User: A phenylalanine stands out from a loop on my target, a bacterial DUF433 domain-containing protein, and a nanobody is modelled against the surface around it.

The target sequence is: MQSATLQLVREVFDDTVYEYFPIGQYIVAAPEICGGRPTFKYTRLEVATILDLIAAGWTVERLVQEYAQSHLTAESISEAVHLAKDALVTTTARTQRAT

The starting nanobody is: QVQLVESGGGLVQAGGSLRLSCAASGYTSSIDVMGWFRQAPGKEREGVAAMFSESGFPLYADSVKGRFTISRDKGKNTVYLQMDSLKPEDTATYYCAATTKDGKPGEWDHWGQGTQVTVSS

Structure prediction before any mutation:
């Protein structure tokens, strides 16, 4: 899949502009939503919140059930975990001082 | 009205580092996102990195993840692009850009004049 290179995507819903940068298929960074912190698309649900609940012992099944109104799915949760893993790997590469 | 001025470009050997700066002036409270684009001769301009003014959250193109770092000066309207492990493929004119609350949706509505980065093999 060709990655969008920092493209600001604009969608209009009920005459309201929804502007965002895609981070993945389900996760976006939207300037007007949570200061641009990663959220699940079309929601104010931050990725950080879901990751915290996973760390607190919530199962994927419980998360999907409790956040059904936000259309949270096993697939979107998996994307959040993969993004967190990628961020960790990137940090490790930079700390090796590649000059 | 917002003005953006880049600096810090130059010539560097492969594997080396450069740090670009972009100073914003004018109505800077209207800025939502500041970022960096680059364009090599004969190629389309591409996004490199961006940072949200409110949160400081950074975004990177896949081609520069792990090598480039966007940052900002706290309390100032200056963003930086630290470019490490530079490759000849990074050779381009680098442009600072911004989106603003008053700008056209879906567009980067302010651009600097660019600074040249040349990476020799």
């Amino acid at each position: 899949m060709q990655s969008a290179t920092l493209q600001l995507v604009r969608e209009v819903f009920d005459d309201t502009v929804y502007e965002y940068f895609p981070i993945g298929q389900y996760i976006v960074a939207a300037p007007e939503i949570c200061g641009g912190r990663p959220t699940f698309k079309y929601t104010r649900l931050e990725v950080a919140t879901i990751l915290d609940l996973i760390a607190a012992g919530w199962t994927v099944e419980r998360l999907v059930q409790e956040y059904a109104q936000s259309h949270l799915t096993a697939e979107s949760i998996s994307e959040a975990v993969h993004l967190a893993k990628d961020a960790l790997v990137t940090t490790t590469a930079r700390t090796q001082r590649a000059t | 009205q917002v003005q953006l001025v880049e600096s810090g470009g130059g010539l560097v050997q492969a594997g080396g580092s450069l740090r670009l700066s972009c100073a914003a002036s004018g109505y800077t409270s209207s800025i939502d996102v500041m970022g960096w684009f680059r364009q090599a001769p004969g190629k389309e301009r591409e996004g490199v990195a961006a940072m949200f003014s409110e949160s400081g959250f950074p975004l990177y193109a896949d081609s520069v993840k792990g090598r480039f770092t966007i940052s900002r000066d706290k309390g100032k309207n200056t963003v930086y692009l630290q470019m490490d492990s530079l490759k000849p493929e990074d050779t381009a004119t680098y442009y600072c850009a911004a989106t603003t609350k008053d700008g056209k949706p879906g567009e980067w509505d302010h651009w600097g004049q660019g600074t040249q980065v040349t990476v020799s093999s």

What does the site look like?

Model: That phenylalanine is target F21. It shares a mostly nonpolar patch with L6, I23, A29 and P31, bordered by charged R10, E19 and E32 and a loop from G35 to P38. Every structure and binding effect here is computed, not measured. Numbering runs sequentially along each chain, with no antibody scheme. Each variant is compared with the template, the best design so far.

User: Do the binder swaps F52→K, S55→E, F57→L and G106→A reduce affinity?

Model: Yes, predicted affinity falls sharply. In the template's CDR2, F52 lies against target F21, A29, P31 and G36, S55 hydrogen-bonds to the G35 backbone, and F57 rests on P38. The variant has no reliable pose. Putting charged lysine on a nonpolar patch is a plausible cause, though the swaps can't be separated.

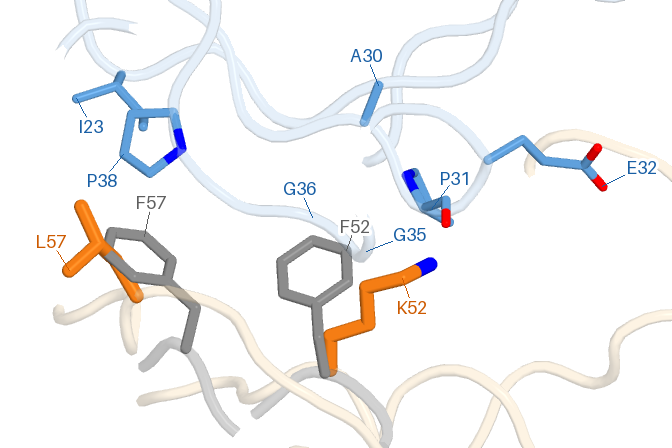
F52→K and F57→L are overlaid on the template pose near target P31, G36 and P38, with old side chains gray, new ones orange and target residues blue. Only one of the repeated predictions is pictured each time, with dashes for its possible hydrogen bonds; the text follows the consensus of the predictions, so the two can differ.

User: Would I regret ordering D32→N, T99→L, P105→S and E107→Y?

Model: No, predicted binding improves, and this becomes the template. In CDR1, N32 hydrogen-bonds to target E32, which the aspartate may have repelled. In CDR3, S105 keeps proline's contact with target R10 and adds hydrogen bonds to R10 and E19. L99 only brushes target L8 and F21, and Y107 has no steady partner. The new polar contacts may explain the gain.

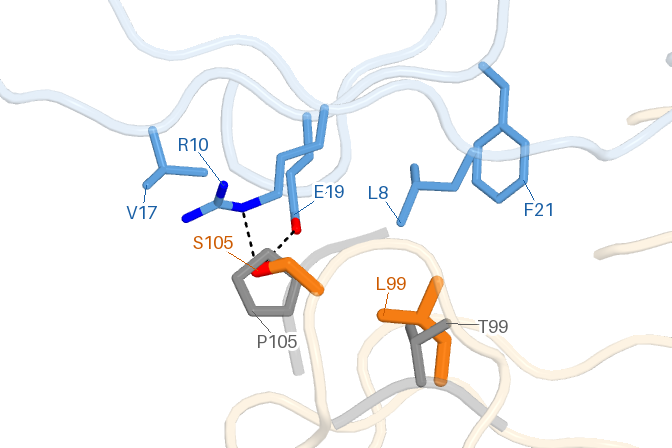
P105→S and T99→L appear with target L8, R10, E19 and F21.

User: Evaluate S29→D, V33→M, E54→K and S105→G.

Model: Predicted affinity decreases greatly, and the binder can't be placed with confidence. In the template, binder S29 is free, V33 touches target P31, and E54 touches G35. Glycine removes the hydroxyl of S105 and may loosen CDR3, but the contacts don't identify a culprit.

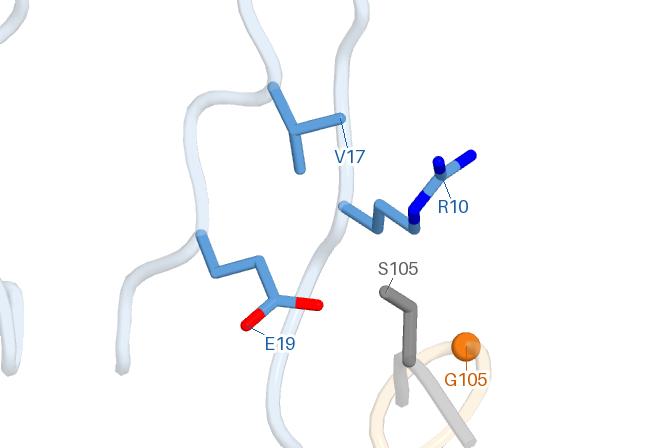
S105→G is overlaid on the template pose beside target R10, V17 and E19.

User: Should A50→P, F52→I, E54→W and L99→H be avoided?

Model: As a set, yes: predicted binding drops steeply, leaving no dependable pose. Branched isoleucine may not cover target F21 and P31 as the flat F52 ring does. Proline could also distort the binder strand at position 50, near target L6.

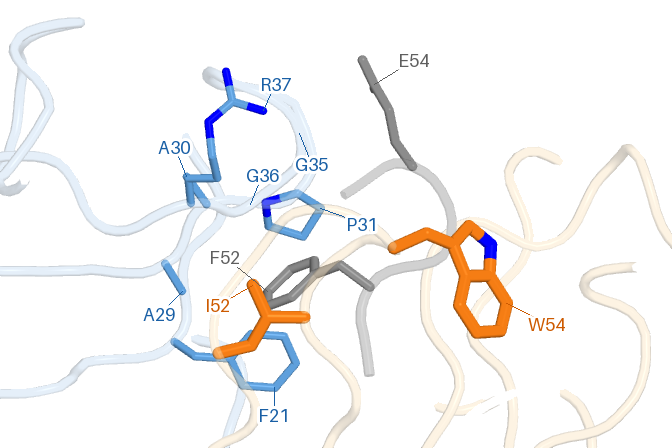
F52→I and E54→W are overlaid on the template pose near target F21, P31 and G35.

User: Do F52→W, L59→M and S105→Q cost us anything?

Model: Yes, much of the predicted binding is lost, and the placement is uncertain. Binder L59 sits against target L6, F21, I23 and A29, adjoining the surface under F52. Both replacements stay hydrophobic, so shape may matter here, although glutamine could also disturb the bonds S105 makes.

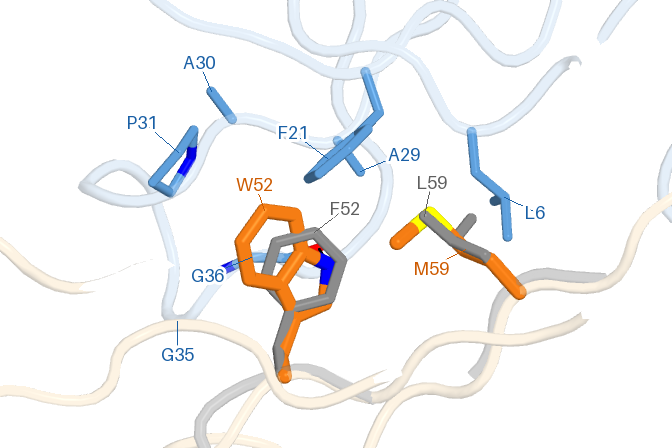
F52→W and L59→M appear with target L6, F21, A29 and P31.

User: Do F52→Y, S55→G and L99→R lower affinity?

Model: Yes, the prediction is far weaker, with no trustworthy pose. Tyrosine adds a hydroxyl to a ring in nonpolar surroundings, glycine removes the serine side chain beside target G35 and R37, and arginine brings charge near target L8 and F21. Any could contribute.

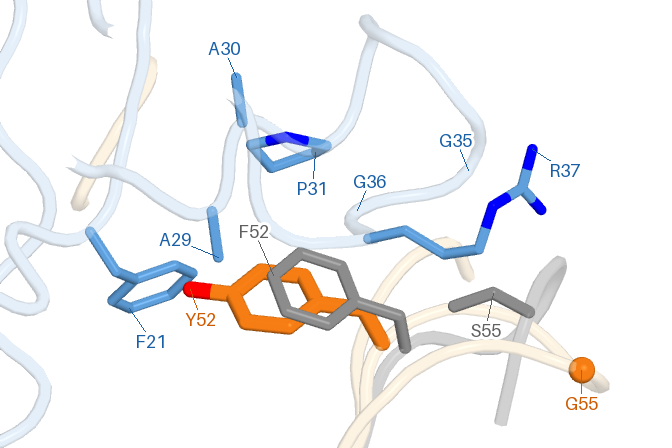
F52→Y and S55→G are overlaid on the template pose near target F21, G35 and R37.

User: Is N32→H with A50→W, F52→H and S105→N an order I'd regret?

Model: Probably, since predicted binding gets much worse. No clear pose emerges. Histidine is smaller and more polar than F52, tryptophan may crowd target L6, and the bond from binder N32 to target E32 is put at risk.

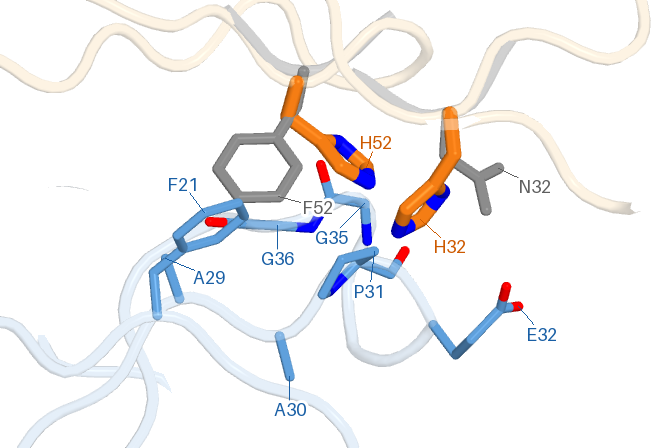
F52→H and N32→H are overlaid on the template pose near target F21, P31 and E32.

User: What is the effect of V33→I, F52→M and L59→P?

Model: Computed affinity decreases heavily, and the pose is unresolved. All three swaps alter binder residues on the nonpolar patch. Flexible methionine may substitute poorly for a rigid ring, while proline lacks leucine's reach toward target L6 and I23.

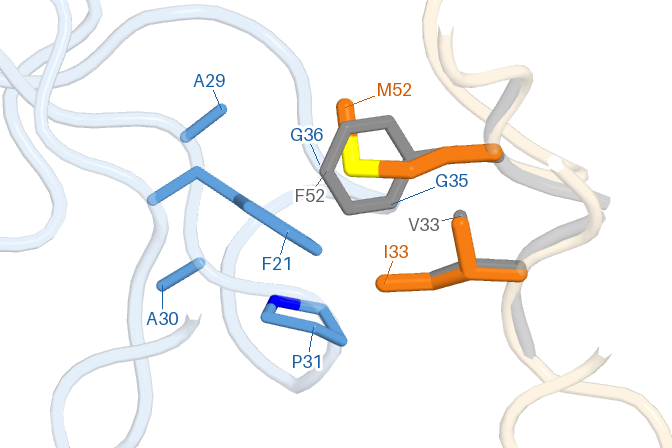
F52→M and V33→I are overlaid on the template pose near target F21, A29 and P31.

User: Should I avoid F52→E, E54→D, L59→F and G106→L?

Model: Yes, together they bring a large predicted drop and no credible pose. Glutamate against target F21 and P31 would probably shed water without gaining a charged partner. The bulkier residues at binder 59 and 106, the latter near target L8 and E19, may add strain.

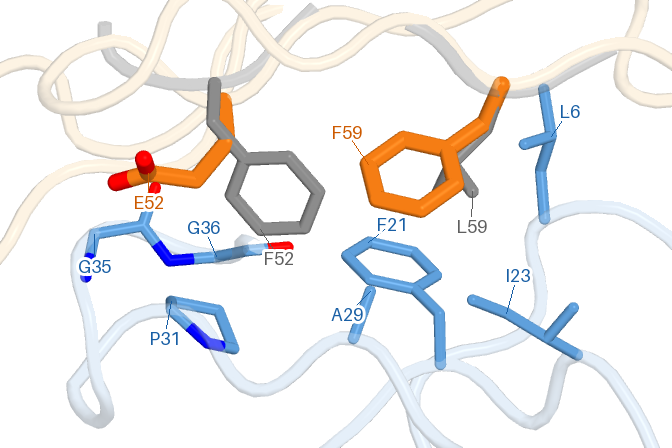
L59→F and F52→E are overlaid on the template pose near target L6, F21, I23 and P31.

User: Is there a binding cost to S105→R and D109→Y?

Model: No, they gain predicted binding, and both carry forward. R105 gives up serine's bonds to target R10 and E19, so those are evidently dispensable. Y109 grazes target L6, L8 and F21, where aspartate made no contact. Elsewhere, binder K101 forms a salt bridge with target E32, binder D62 bonds to target S3, and binder L99 settles onto F21 as W108 leaves it. The benefit may come from this rearrangement of CDR3.

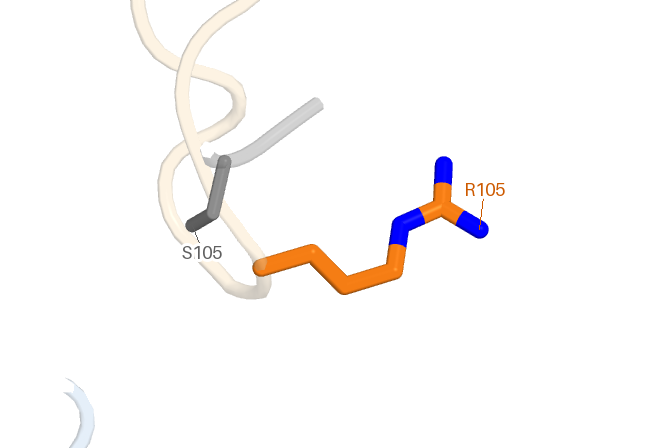
S105→R is shown with the old binder overlaid on the new pose, and no target residue is near enough to draw.

User: Does combining F52→D, S55→K and Y107→F reduce affinity?

Model: Yes, drastically in the prediction, which finds no firm pose. In this template, binder Y107 lies against target L8, E19, P31 and E32 and hydrogen-bonds to E32. Phenylalanine lacks that hydroxyl, while aspartate at 52 again puts charge on the nonpolar patch.

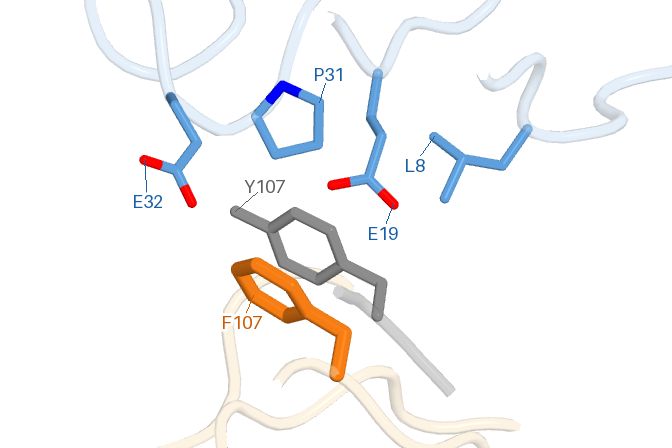
Y107→F is overlaid on the template pose among target L8, E19, P31 and E32.

User: Would I be sorry to order V33→M, E54→K and W108→I?

Model: No, predicted binding improves, giving a new template. Binder M33 rests on target F21, which valine only skimmed, perhaps thanks to its longer side chain. K54 has less contact with target G35 than glutamate did, and position 108 is off the target before and after. V33→M and E54→K also appeared in an earlier, much weaker variant, so their effect depends on context or was masked there.

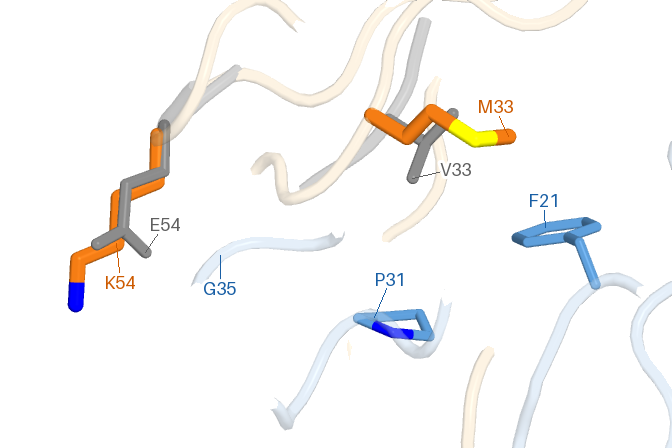
V33→M and E54→K appear with target F21, P31 and G35.

User: Assess S53→L, T100→V, D102→S and Y107→N.

Model: Predicted affinity increases, and all four join the template. Only position 107 contacts the target. Asparagine gives up tyrosine's packing but still bonds to target E32, adds a bond to E19, and uses its backbone to bond with R10 and E19. Binder N32 regains its bond to target E32, and both N32 and L99 now meet P31. A small amide seems to suit this charged edge, though the other swaps could help indirectly.

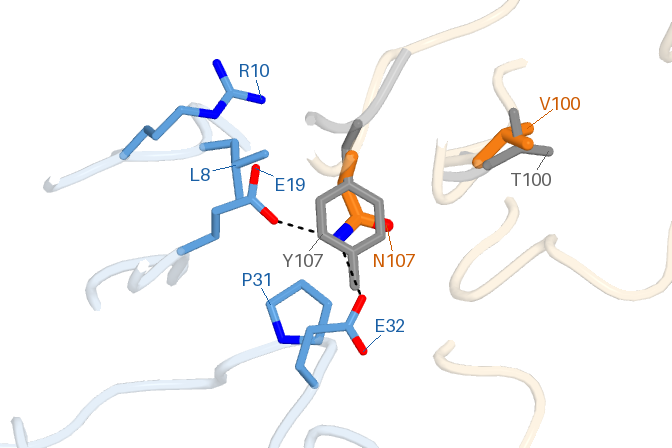
Y107→N and T100→V appear with target R10, E19, P31 and E32.

User: Are N32→D, A50→D, K101→H and N107→D best avoided?

Model: Yes, predicted binding collapses, with no convincing pose. Binder N32, K101 and N107 all engage target E32. Aspartates would likely repel it, and mostly neutral histidine is a poor replacement in a salt bridge. D50 also places charge by target L6.

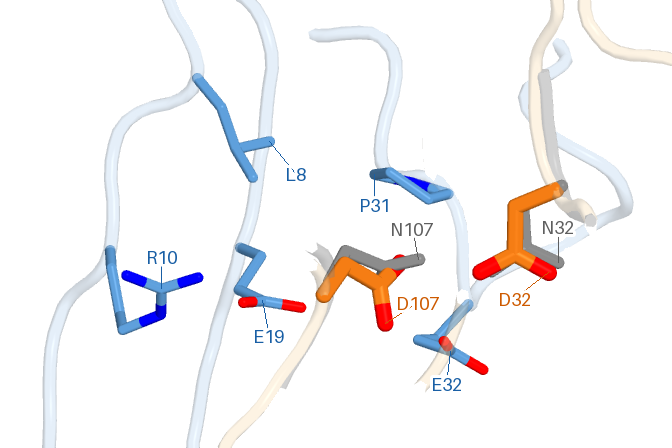
N107→D and N32→D are overlaid on the template pose near target R10, E19 and E32.

User: Do we lose anything with L59→K, R105→K, N107→F and Y109→F?

Model: Yes, a great deal of predicted binding. K59 still meets target L6 and F21 and bonds to the P22 backbone, but leaves I23. F107 lies on target P31 and E32 without asparagine's side-chain bonds, and F109 loses tyrosine's bond to the target L6 backbone. Binder N32 also lets go of target E32. K105 gains contacts with target R10, D15 and V17, apparently too little to compensate.

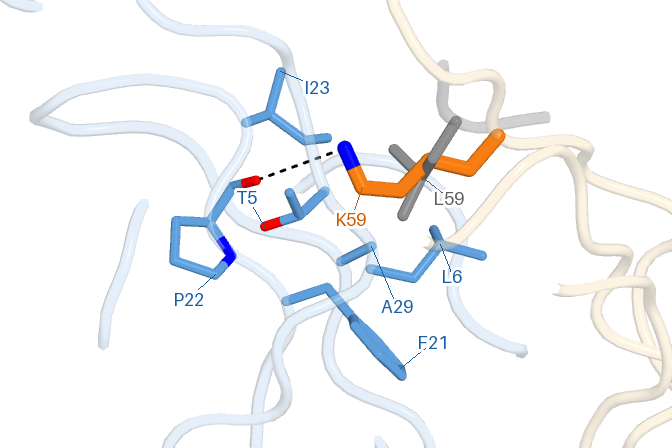
L59→K appears with target L6, F21, P22 and I23.

User: Do M33→Y, A50→L, F52→Y and L59→Y weaken affinity?

Model: Yes, predicted affinity is far lower. The pose shifts: Y52 keeps target P31 and bonds to E32 but leaves F21, A29 and G36. Y33, L50 and Y59 all touch target F21, and Y33 bonds to E19, while binder N32 loses P31 and E32. The added bulk may push the binder out of its earlier fit.

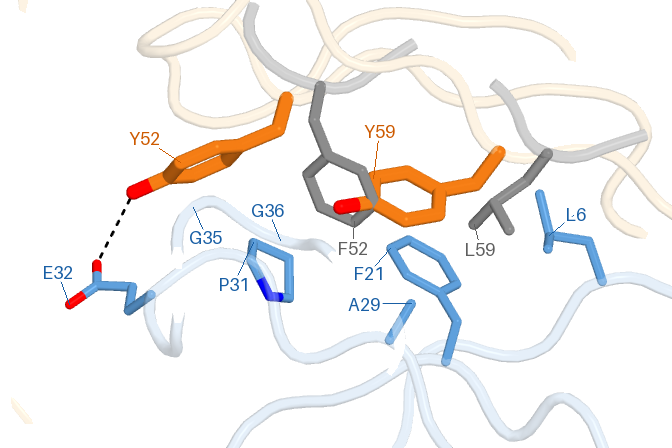
L59→Y and F52→Y appear with target L6, F21, P31 and E32.

User: Which design comes out best?

Model: The template made with S53→L, T100→V, D102→S and Y107→N. Its predicted binding is far better than the starting nanobody's, and its modelled interface is confident.

Its sequence is: QVQLVESGGGLVQAGGSLRLSCAASGYTSSINMMGWFRQAPGKEREGVAAMFLKSGFPLYADSVKGRFTISRDKGKNTVYLQMDSLKPEDTATYYCAALVKSGKRGNIYHWGQGTQVTVSS

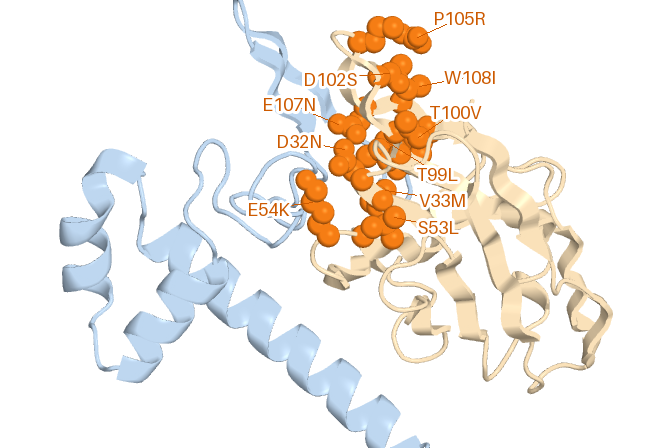
The final complex shows the target in pale blue, the binder in pale orange, and side chains that differ from the start as orange spheres.

User: What does this target want from a binder?

Model: The predictions favor close-fitting nonpolar cover around target F21, supplied by binder F52, L59, M33 and L99, with Y109 also bonding to the target L6 backbone. Every variant replacing F52 or L59 fares much worse, though none changes either alone.

At the rim, they favor hydrogen-bond donors and positive charge: binder N32, K101 and N107 facing target E32, with N107 also engaging R10 and E19. Binder S55 holds the target G35 backbone, F57 covers P38, and framework T69 bonds to target R94.

They argue against charge on the nonpolar patch, acidic side chains facing target E19 and E32, and piling bulky residues around F21. Because swaps always come in groups, these preferences remain inferences.